# Shaping an antibody against ribosomal protein bS6

The target is small ribosomal subunit protein bS6: MAKYEILYIIRPNIEEEAKNALVARFDSILTDNGATVVESKDWEKRRLAYEIQDFREGLYHVVNVEANDATALNEFDRLSKINGDILRHMIVKLDA

The starting antibody Fv is: VH: EVQLVESGGGLVQPGGSLRLSCAASGFTISDAIMHWVRQAPGKGLEWVAATGASSGSTTYADSVKGRFTISADTSKNTAYLQMNSLRAEDTAVYYCARTDYVFFIYEDYWGQGTLVTVSS VL: DIQMTQSPSSLSASVGDRVTITCRASQSIYIFLAWYQQKPGKAPKLLIYSVTFLDSGVPSRFSGSRSGTDFTLTISSLQPEDFATYYCQQYYSGLTFGQGTKVEIK

The two are predicted to dock like this:
């Protein structure tokens, strides 16, 4: 069982209901492809971002995932790349 | 090609002032966050200051607050560090560095540095 | 306010050795960690951003990993050009460098 942390950034002017549906859909992509979502949460920006107002705006979301193989992560990666509301995503494999 | 060229370093007495310049080419600084990072002789890296060149927002390390001022002139594509009330512990090579205007703030390009020596 | 405790402060190694360098953050910084290489008389060079992603042109013998607040830079087979000082940096809140690890020839 491998552990992953996913960070993805959603465009800032998305409506709240649409943002919630997007997050739920991308959590389901992971679970439908054999992964366990351990935690899925919004991330608050940190002090540097507030002090230097040039930090690129967006809604940051963090997902902690456990999986036996890369199937779910590869599907998440593929669908994130073609989604117009996801500005950037990063998938980081963690040590146990 | 991204280039950052620092200038303005030199020998100065304690209590004195210097102004460092960082001329940028290969990108527009209004699209970036500009940094100064210093390294005392034989020591590690210490972040000093950053500015969003478009917004004019600034932030400073506690060790230099009130004495140093970072700024940018987008028309000259140049960042500056005004250093006042200099102390011996400010002796260092001062590097200019940038963060591309993206979601994460790490320094992807660095200049070669300019030496500031503060001694009597 | 986030402290990065880097270890060891120096190490000696031979060409071909596997080298590991660690940084511990004083609090969670998620994936907001970079590694830099600095050779004597030169500016630092970005190696790795966001824990695991190699900057353009960085050889694949370099890798990064994370376990909680512990971060590791690994050089799988040390080459002559890898003798340098390595710094970690957090960019979660403020910008803080570790104190550096000097990798020296044995």
């Amino acid at each position: 069982m491998a552990k992953y942390e996913i960070l993805y950034i959603i465009r800032p002017n998305i409506e709240e209901e649409a943002k919630n549906a997007l997050v739920a859909r991308f959590d389901s992509i992971l679970t439908d492809n054999g992964a366990t979502v351990v935690e899925s949460k919004d991330w608050e920006k940190r002090r540097l971002a507030y002090e230097i107002q040039d930090f690129r705006e967006g809604l940051y979301h963090v997902v902690n995932v456990e999986a036996n193989d890369a199937t779910a992560l590869n599907e998440f990666d593929r669908l994130s790349k073609i989604n117009g509301d996801i500005l950037r995503h990063m998938i980081v494999k963690l040590d146990a | 090609e991204v280039q950052l060229v620092e200038s303005g370093g030199g020998l100065v007495q304690p209590g004195g002032s210097l102004r460092l310049s960082c001329a940028a080419s290969g990108f527009t600084i209004s699209d970036a966050i500009m940094h100064w990072v210093r390294q005392a002789p034989g020591k590690g890296l210490e972040w000093v200051a950053a500015t969003g060149a478009s917004s004019g927002s600034t932030t400073y390390a506690d060790s230099v607050k009130g004495r140093f001022t970072i700024s940018a002139d987008t028309s000259k594509n140049t960042a500056y560090l005004q250093m006042n009330s200099l102390r011996a512990e400010d002796t260092a090579v001062y590097y200019c560095a940038r963060t591309d205007y993206v979601f994460f703030i790490y320094e992807d390009y660095w200049g070669q540095g300019t030496l500031v020596t503060v001694s009597s | 306010d986030i402290q990065m405790t880097q270890s060891p402060s120096s190490l000696s190694a031979s060409v071909g050795d596997r080298v590991t360098i660690t940084c511990r953050a004083s609090q969670s910084i998620y994936i907001f960690l970079a590694w830099y290489q600095q050779k004597p008389g030169k500016a630092p060079k970005l190696l790795i951003y966001s824990v695991t992603f190699l900057d353009s042109g960085v050889p694949s013998r370099f890798s990064g990993s994370r376990s909680g607040t512990d971060f590791t830079l690994t050089i799988s087979s040390l080459q002559p050009e890898d003798f340098a000082t390595y710094y970690c940096q957090q960019y979660y809140s403020g910008l803080t460098f570790g104190q550096g690890t000097k990798v020296e020839i044995k």

The site spans a sheet carrying target E5, L7, I9, R88, M90 and V92, and a neighbouring loop region from W43 to G58. Numbering runs sequentially along each chain. All structures and outcomes here are computed, with no experimental test. Each design mutates the working design, the best so far, and is compared with it.

## Heavy F104L, I105A; light Y30S, T52V

Problem: Heavy F104 rests on target L7, R88 and M90, and heavy I105 on target L48 and F55. Light Y30 meets target W43; light T52 grazes target V92 and K93. What follows from these substitutions?

Solution: Predicted affinity decreases sharply, and no reliable pose emerges. Shrinking several contacting side chains together may remove too much surface.

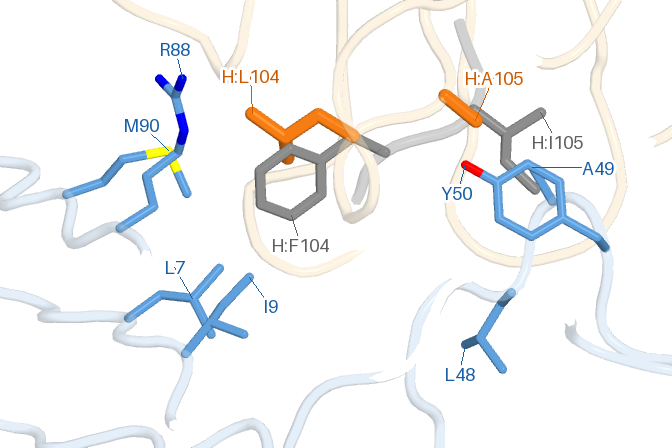
Heavy F104L and I105A near target L7, L48 and M90, with old side chains gray, new ones orange and target residues blue. Only one of the repeated predictions is pictured each time, with dashes for its possible hydrogen bonds; the text counts only contacts that most of the models share.

## Heavy G52D, Y101D, F104L

Problem: Heavy G52 skims target I52 and D54, heavy Y101 brushes target F55, and heavy F104 meets target L7, R88 and M90. How do aspartates and a leucine fare?

Solution: They are predicted to strengthen binding, giving a new working design. Heavy D52 forms a salt bridge with target R56, heavy D101 with target R88, and heavy L104 retains target M90. Charge pairing probably helps.

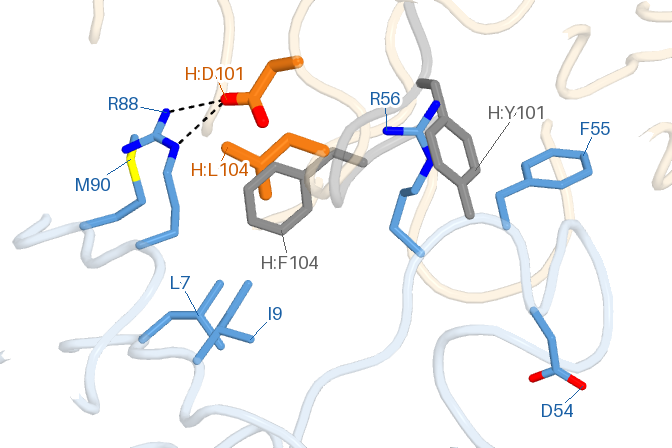
Heavy F104L and Y101D near target R56, R88 and M90.

## Heavy L104I; light S50L, F53H

Problem: Heavy L104 and light F53 contact target M90, while light S50 grazes target M90 and V92. What does reshaping this cluster do?

Solution: It brings a large predicted loss, with no dependable pose. Crowding or added polarity around the methionine could be responsible.

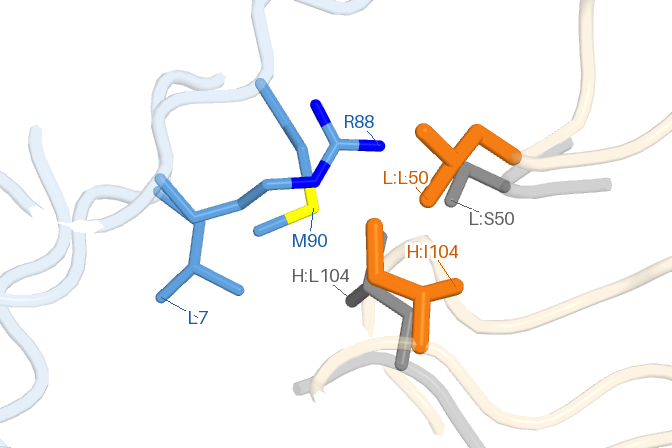
Heavy L104I and light S50L near target L7, R88 and M90.

## Heavy T99V, I105E; light Y92A, G94P

Problem: Heavy T99 has no steady contact, and heavy I105 now touches target I52 and Q53. Light Y92 meets target W43; light G94 skims target I52. Which way does the prediction move?

Solution: Predicted affinity increases, and all these mutations carry forward. Heavy E105 bridges to target K45 and R47, and light P94 meets target L48. The new salt bridges plausibly outweigh light A92's reduced contact with target W43.

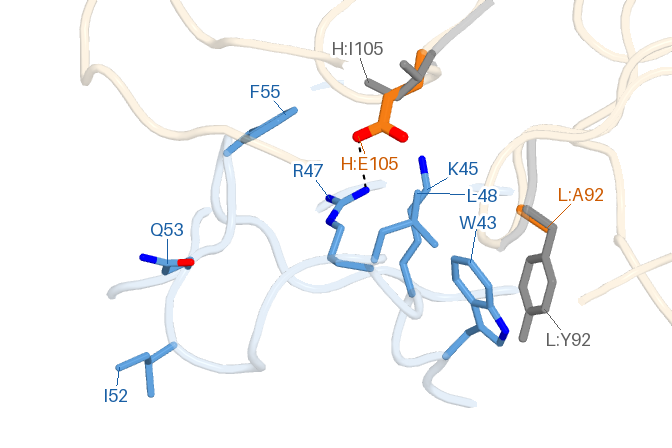
Heavy I105E and light Y92A near target W43, K45 and R47.

## Heavy I33V; light I31V, S50Y, S93T

Problem: Heavy I33 touches target F55. Light I31 contacts target E5, L7, M90 and V92. Light S50 grazes target M90 and V92, and light S93 target R46. How does this redistribution of bulk fare?

Solution: It comes out far behind in the prediction. Light Y50 hydrogen-bonds to target R88 and meets M90, but the pose shifts, and light V31 and heavy L104 lose that methionine. The tyrosine may displace them.

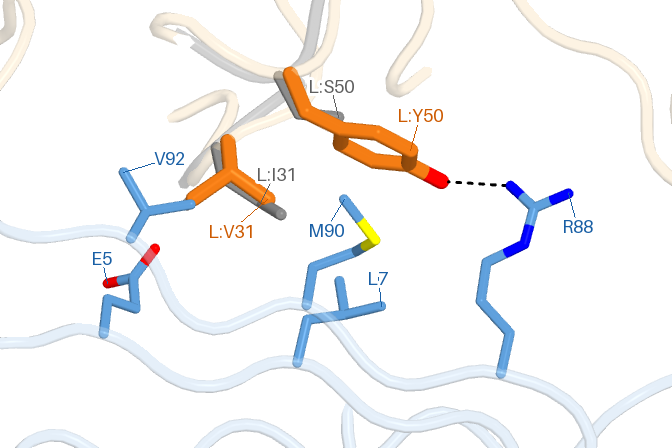
Light I31V and S50Y near target L7, R88 and M90.

## Heavy T58F, F103W; light Y30R, Y91R

Problem: Heavy T58 brushes target F55; heavy F103 touches target I9, L87 and, through a backbone hydrogen bond, Y60. Light Y30 contacts target E5, K41, W43 and V62; light Y91 makes a backbone hydrogen bond to target K45. What do larger rings and arginines bring?

Solution: This design is predicted to bind more weakly. Heavy W103 adds target R56 and R88, and light R30 pairs with target E5 beside the like-charged K41. The pose moves and light R91 loses its hydrogen bond, perhaps repelled by target K45.

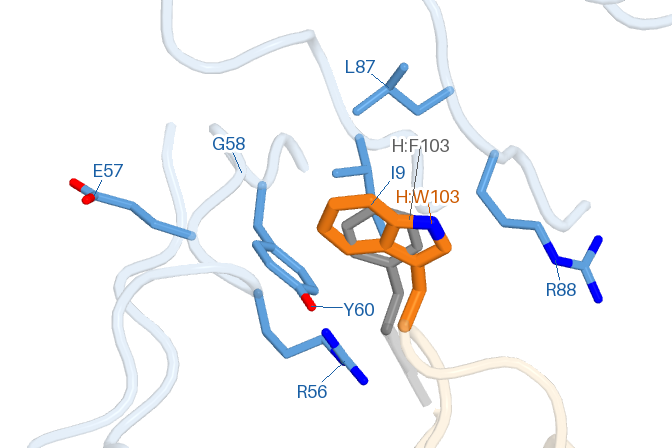
Heavy F103W near target I9, Y60 and L87.

## Heavy E105D; light A92Y, P94N

Problem: Heavy E105 pairs with target K45 and R47, light A92 skims target W43, K45 and R46, and light P94 touches target L48. What happens with these replacements?

Solution: They are predicted to weaken binding. In a shifted pose, light Y92 regains target W43, light N94 loses target L48, and heavy D105 trades its salt bridges for hydrogen bonds to target A49 and Y50. Losing the charge pairs may matter.

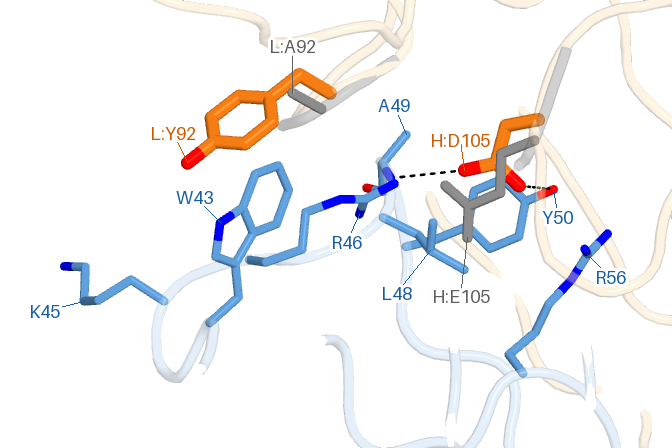
Heavy E105D and light A92Y near target W43, K45 and Y50.

## Heavy D52V, F103L, L104N; light F32W

Problem: Heavy D52 touches target F55, heavy F103 target I9, Y60 and L87, and heavy L104 target M90. Light F32 meets target L7, W43 and Y60. How does the interface respond?

Solution: Predicted affinity falls steeply, leaving no trustworthy pose. Altering neighbouring hydrophobic contacts together probably spoils the fit against the sheet.

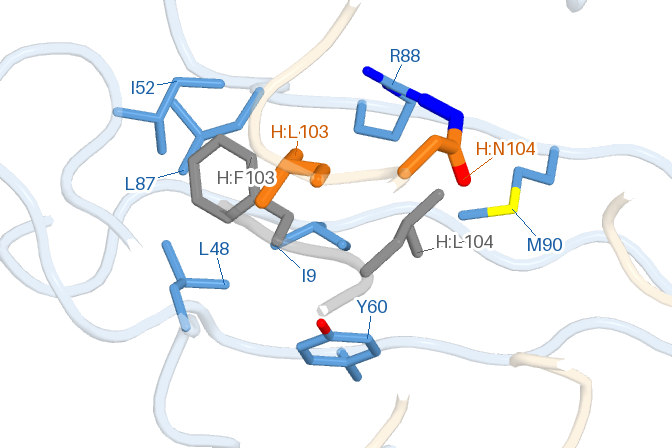
Heavy F103L and L104N near target I9, L87 and M90.

## Heavy T51V; light I31R, F53Y, P94Y

Problem: Heavy T51 grazes target F55. Light I31 contacts target E5, L7, M90 and V92, light F53 target M90, and light P94 target L48. What does this combination yield?

Solution: The predicted loss is large, and no pose is reliable. Light R31 might reach target E5, but placing its charge among hydrophobic residues could be costly.

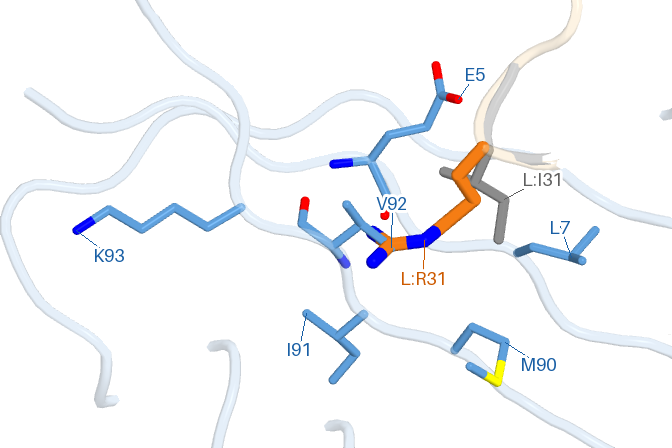
Light I31R, overlaid on the working design's pose, near target E5, L7 and V92.

## Heavy S30D, V102I; light I31Y, S93V

Problem: Heavy S30 lacks steady contacts, and heavy V102 touches target R56. Light I31 meets target E5, L7, M90 and V92; light S93 skims target R46. What does extra bulk do?

Solution: The design is predicted to bind much more weakly. Light Y31 hydrogen-bonds to target E5 but loses L7. The pose shifts, separating heavy L104 from target M90 and heavy E105 from target K45. The ring may fit poorly where isoleucine sat.

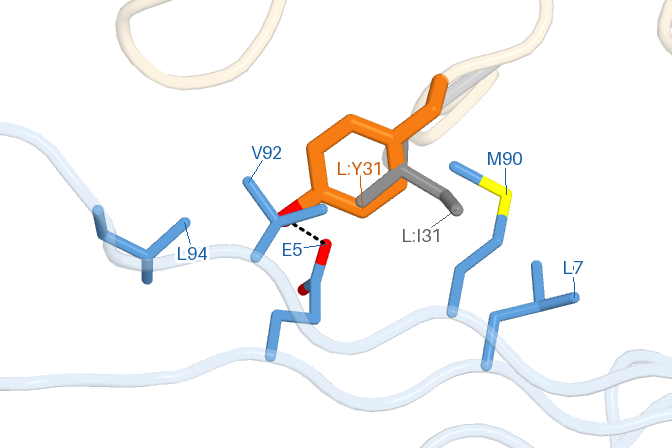
Light I31Y near target E5, L7 and M90.

## Light Y30S, F53Y, S93G

Problem: Light Y30 contacts target E5, K41, W43 and V62, light F53 meets target M90, and light S93 brushes target R46. Where does this set land?

Solution: It comes out ahead in the prediction and becomes the working design. Light S30 hydrogen-bonds to target E5. Light Y53 keeps target M90 and hydrogen-bonds to the backbone of I91, a plausible benefit. Both mutations appeared in earlier predicted losses, so their companions seem to matter.

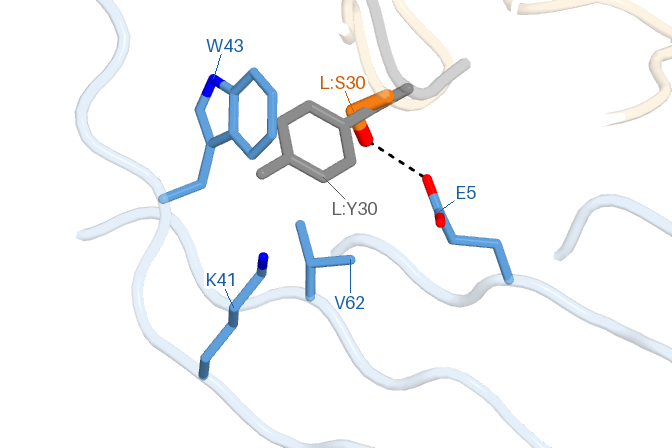
Light Y30S near target E5, K41 and W43.

## Heavy E105D; light S30H, P94S

Problem: Heavy E105 pairs with target K45 and R47 and hydrogen-bonds to Y50. Light S30 meets target E5 and W43; light P94 now touches target R47. What is the effect?

Solution: Predicted affinity is essentially unchanged, and the working design stays. Heavy D105 keeps its salt bridges this time, and light H30 still hydrogen-bonds to target E5. Preserving the charge pairs may matter more than the acid's length.

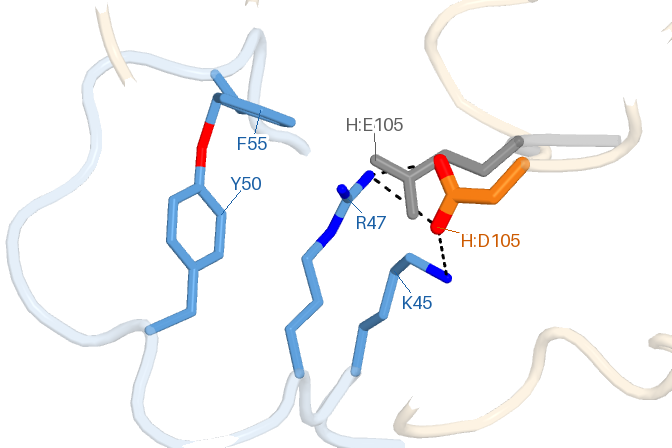
Heavy E105D near target K45, R47 and Y50.

## Heavy D101N; light V51I, T52L

Problem: Heavy D101 pairs with target R88. Light V51 touches target V92, and light T52 grazes target V92 and K93. How does trading charge for hydrophobic surface fare?

Solution: It gives a predicted loss. Light I51 keeps target V92 and light L52 settles against target V92 and K93, but heavy N101 has no steady partner. The missing salt bridge is a likely cost.

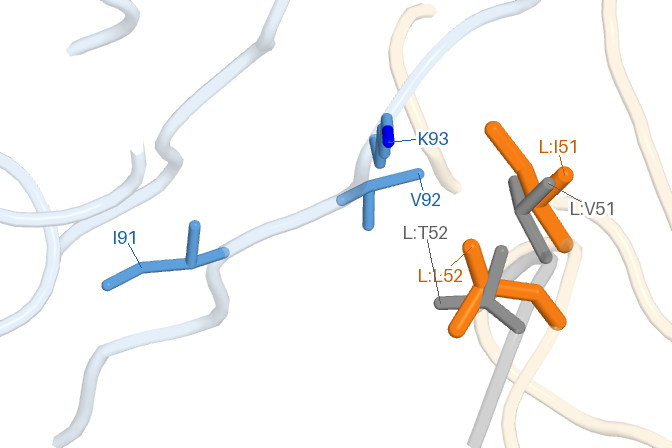
Light T52L and V51I near target I91, V92 and K93.

## Heavy S30W, D31N, T51Y; light I31P

Problem: Heavy S30 makes a backbone hydrogen bond to target R56, heavy D31 skims that arginine, and heavy T51 has no steady contact. Light I31 meets target E5, L7, M90 and V92. What results?

Solution: Predicted affinity drops greatly. The mutated heavy positions keep similar contacts, while light P31 retains only target L7, suggesting that lost coverage of the sheet matters.

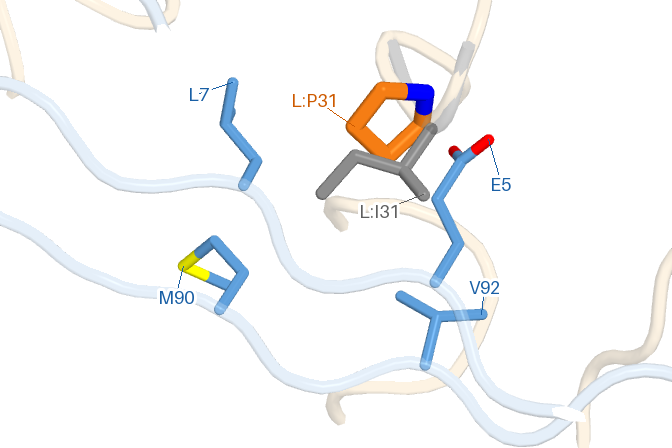
Light I31P near target L7, M90 and V92.

## Heavy D101H; light S28T, Y49K

Problem: Heavy D101 pairs with target R88, light S28 brushes target W43, and light Y49 rests on target M90. What do these swaps do?

Solution: They are predicted to weaken binding greatly, and no dependable pose remains. Removing the arginine's partner and putting a charge beside the methionine could both contribute.

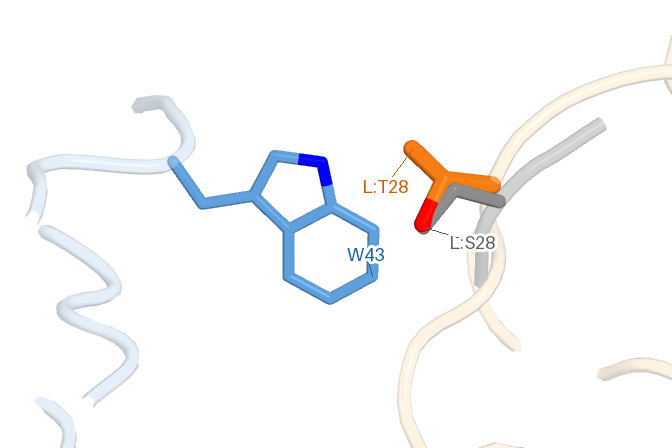
Light S28T beside target W43.

## Heavy F103Y; light S50N, Y53N, Y91V

Problem: Heavy F103 contacts target I9, Y60 and L87. Light Y53 holds target M90 and I91, light S50 grazes target M90 and V92, and light Y91 target K45. How does this design compare?

Solution: It falls far behind in the prediction. Heavy Y103 gains target R88 but loses L87 and the Y60 hydrogen bond. Light N53 loses steady contact, and light Y49 leaves target M90. Thinner aromatic coverage probably hurts.

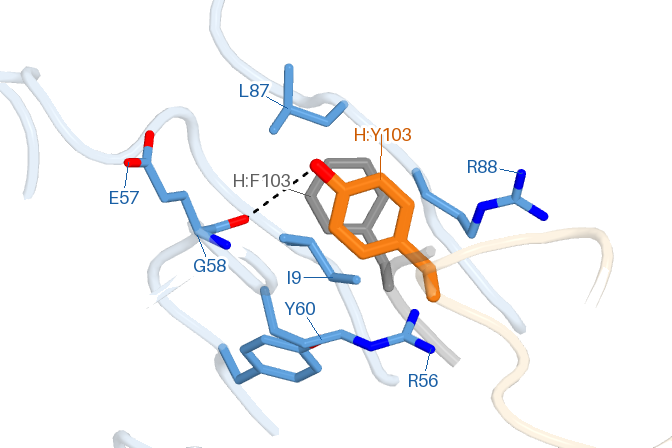
Heavy F103Y near target I9, Y60 and L87.

## Heavy I33Y, S57G; light S30R, Y91S

Problem: Heavy I33 now lacks steady contacts, and heavy S57 touches target F55. Light S30 meets target E5 and W43; light Y91 skims target K45. What do these changes bring?

Solution: The design is predicted to bind more tightly and becomes the working design. Heavy Y33 lies against target F55 and R56, hydrogen-bonding to the latter's backbone. Light R30 pairs with target E5 despite nearby K41. Both may help, although that arginine also appeared in an earlier predicted loss.

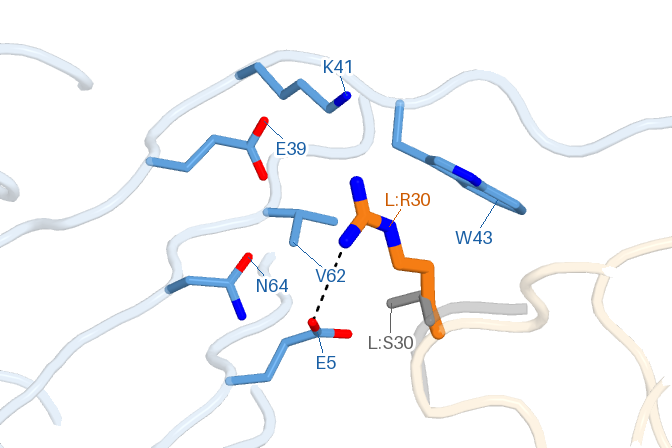
Light S30R near target E5, K41 and W43.

## Heavy A50I; light S50R, S91G

Problem: Heavy A50 grazes target F55, light S50 target M90 and V92, and light S91 target K45. What comes of changing these marginal contacts?

Solution: A large predicted loss follows. Heavy I50 reaches target Y50 and I52, and light R50 presses against target M90 and V92. The pose shifts and heavy S30 and Y33 lose target R56, suggesting that added bulk dislodges existing contacts.

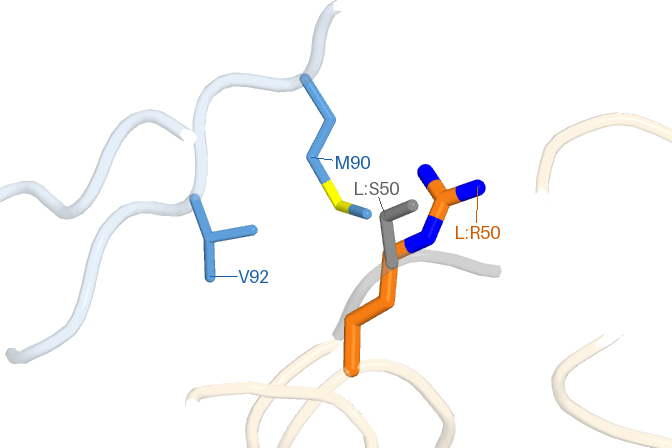
Light S50R near target M90 and V92.

## What bS6 wants from a binder

The best design combines heavy I33Y, S57G, G52D, T99V, Y101D, F104L and I105E with light Y30R, F53Y, Y91S, Y92A, S93G and G94P. It has a confidently modelled interface and is predicted to bind far more tightly than the start.

Its sequence is: VH: EVQLVESGGGLVQPGGSLRLSCAASGFTISDAYMHWVRQAPGKGLEWVAATDASSGGTTYADSVKGRFTISADTSKNTAYLQMNSLRAEDTAVYYCARVDDVFLEYEDYWGQGTLVTVSS VL: DIQMTQSPSSLSASVGDRVTITCRASQSIRIFLAWYQQKPGKAPKLLIYSVTYLDSGVPSRFSGSRSGTDFTLTISSLQPEDFATYYCQQSAGPLTFGQGTKVEIK

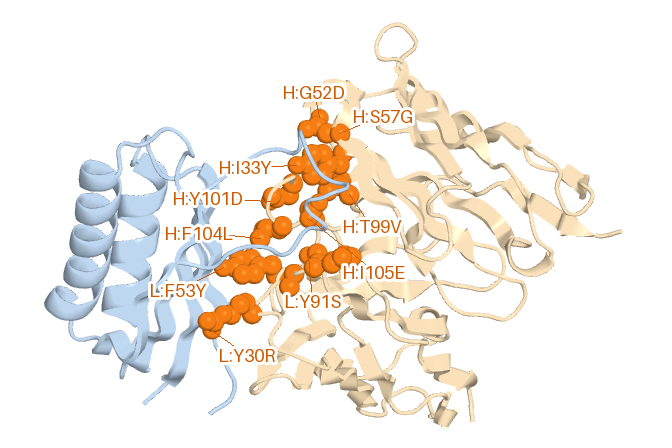
The final complex, with the target pale blue, the binder pale orange and side chains differing from the start as orange spheres.

Mutations always came in groups, so individual roles remain inferences. The predictions favor hydrophobic coverage of the sheet: light I31 over target L7, M90 and V92, heavy F103 against target I9 and L87, and heavy L104 with light Y49 and Y53 around target M90. Light F32 covers target W43, and heavy Y33 target F55.

Around this core, they favor acids at heavy 52, 101 and 105, facing target R56, R88 and the K45/R47 pair, respectively. Light 30 accommodates varied hydrogen-bond donors toward target E5.

The predictions argue against neutralizing heavy D101, enlarging light S50, or replacing light I31 or heavy F103: every design doing so comes out behind, even when it adds new contacts.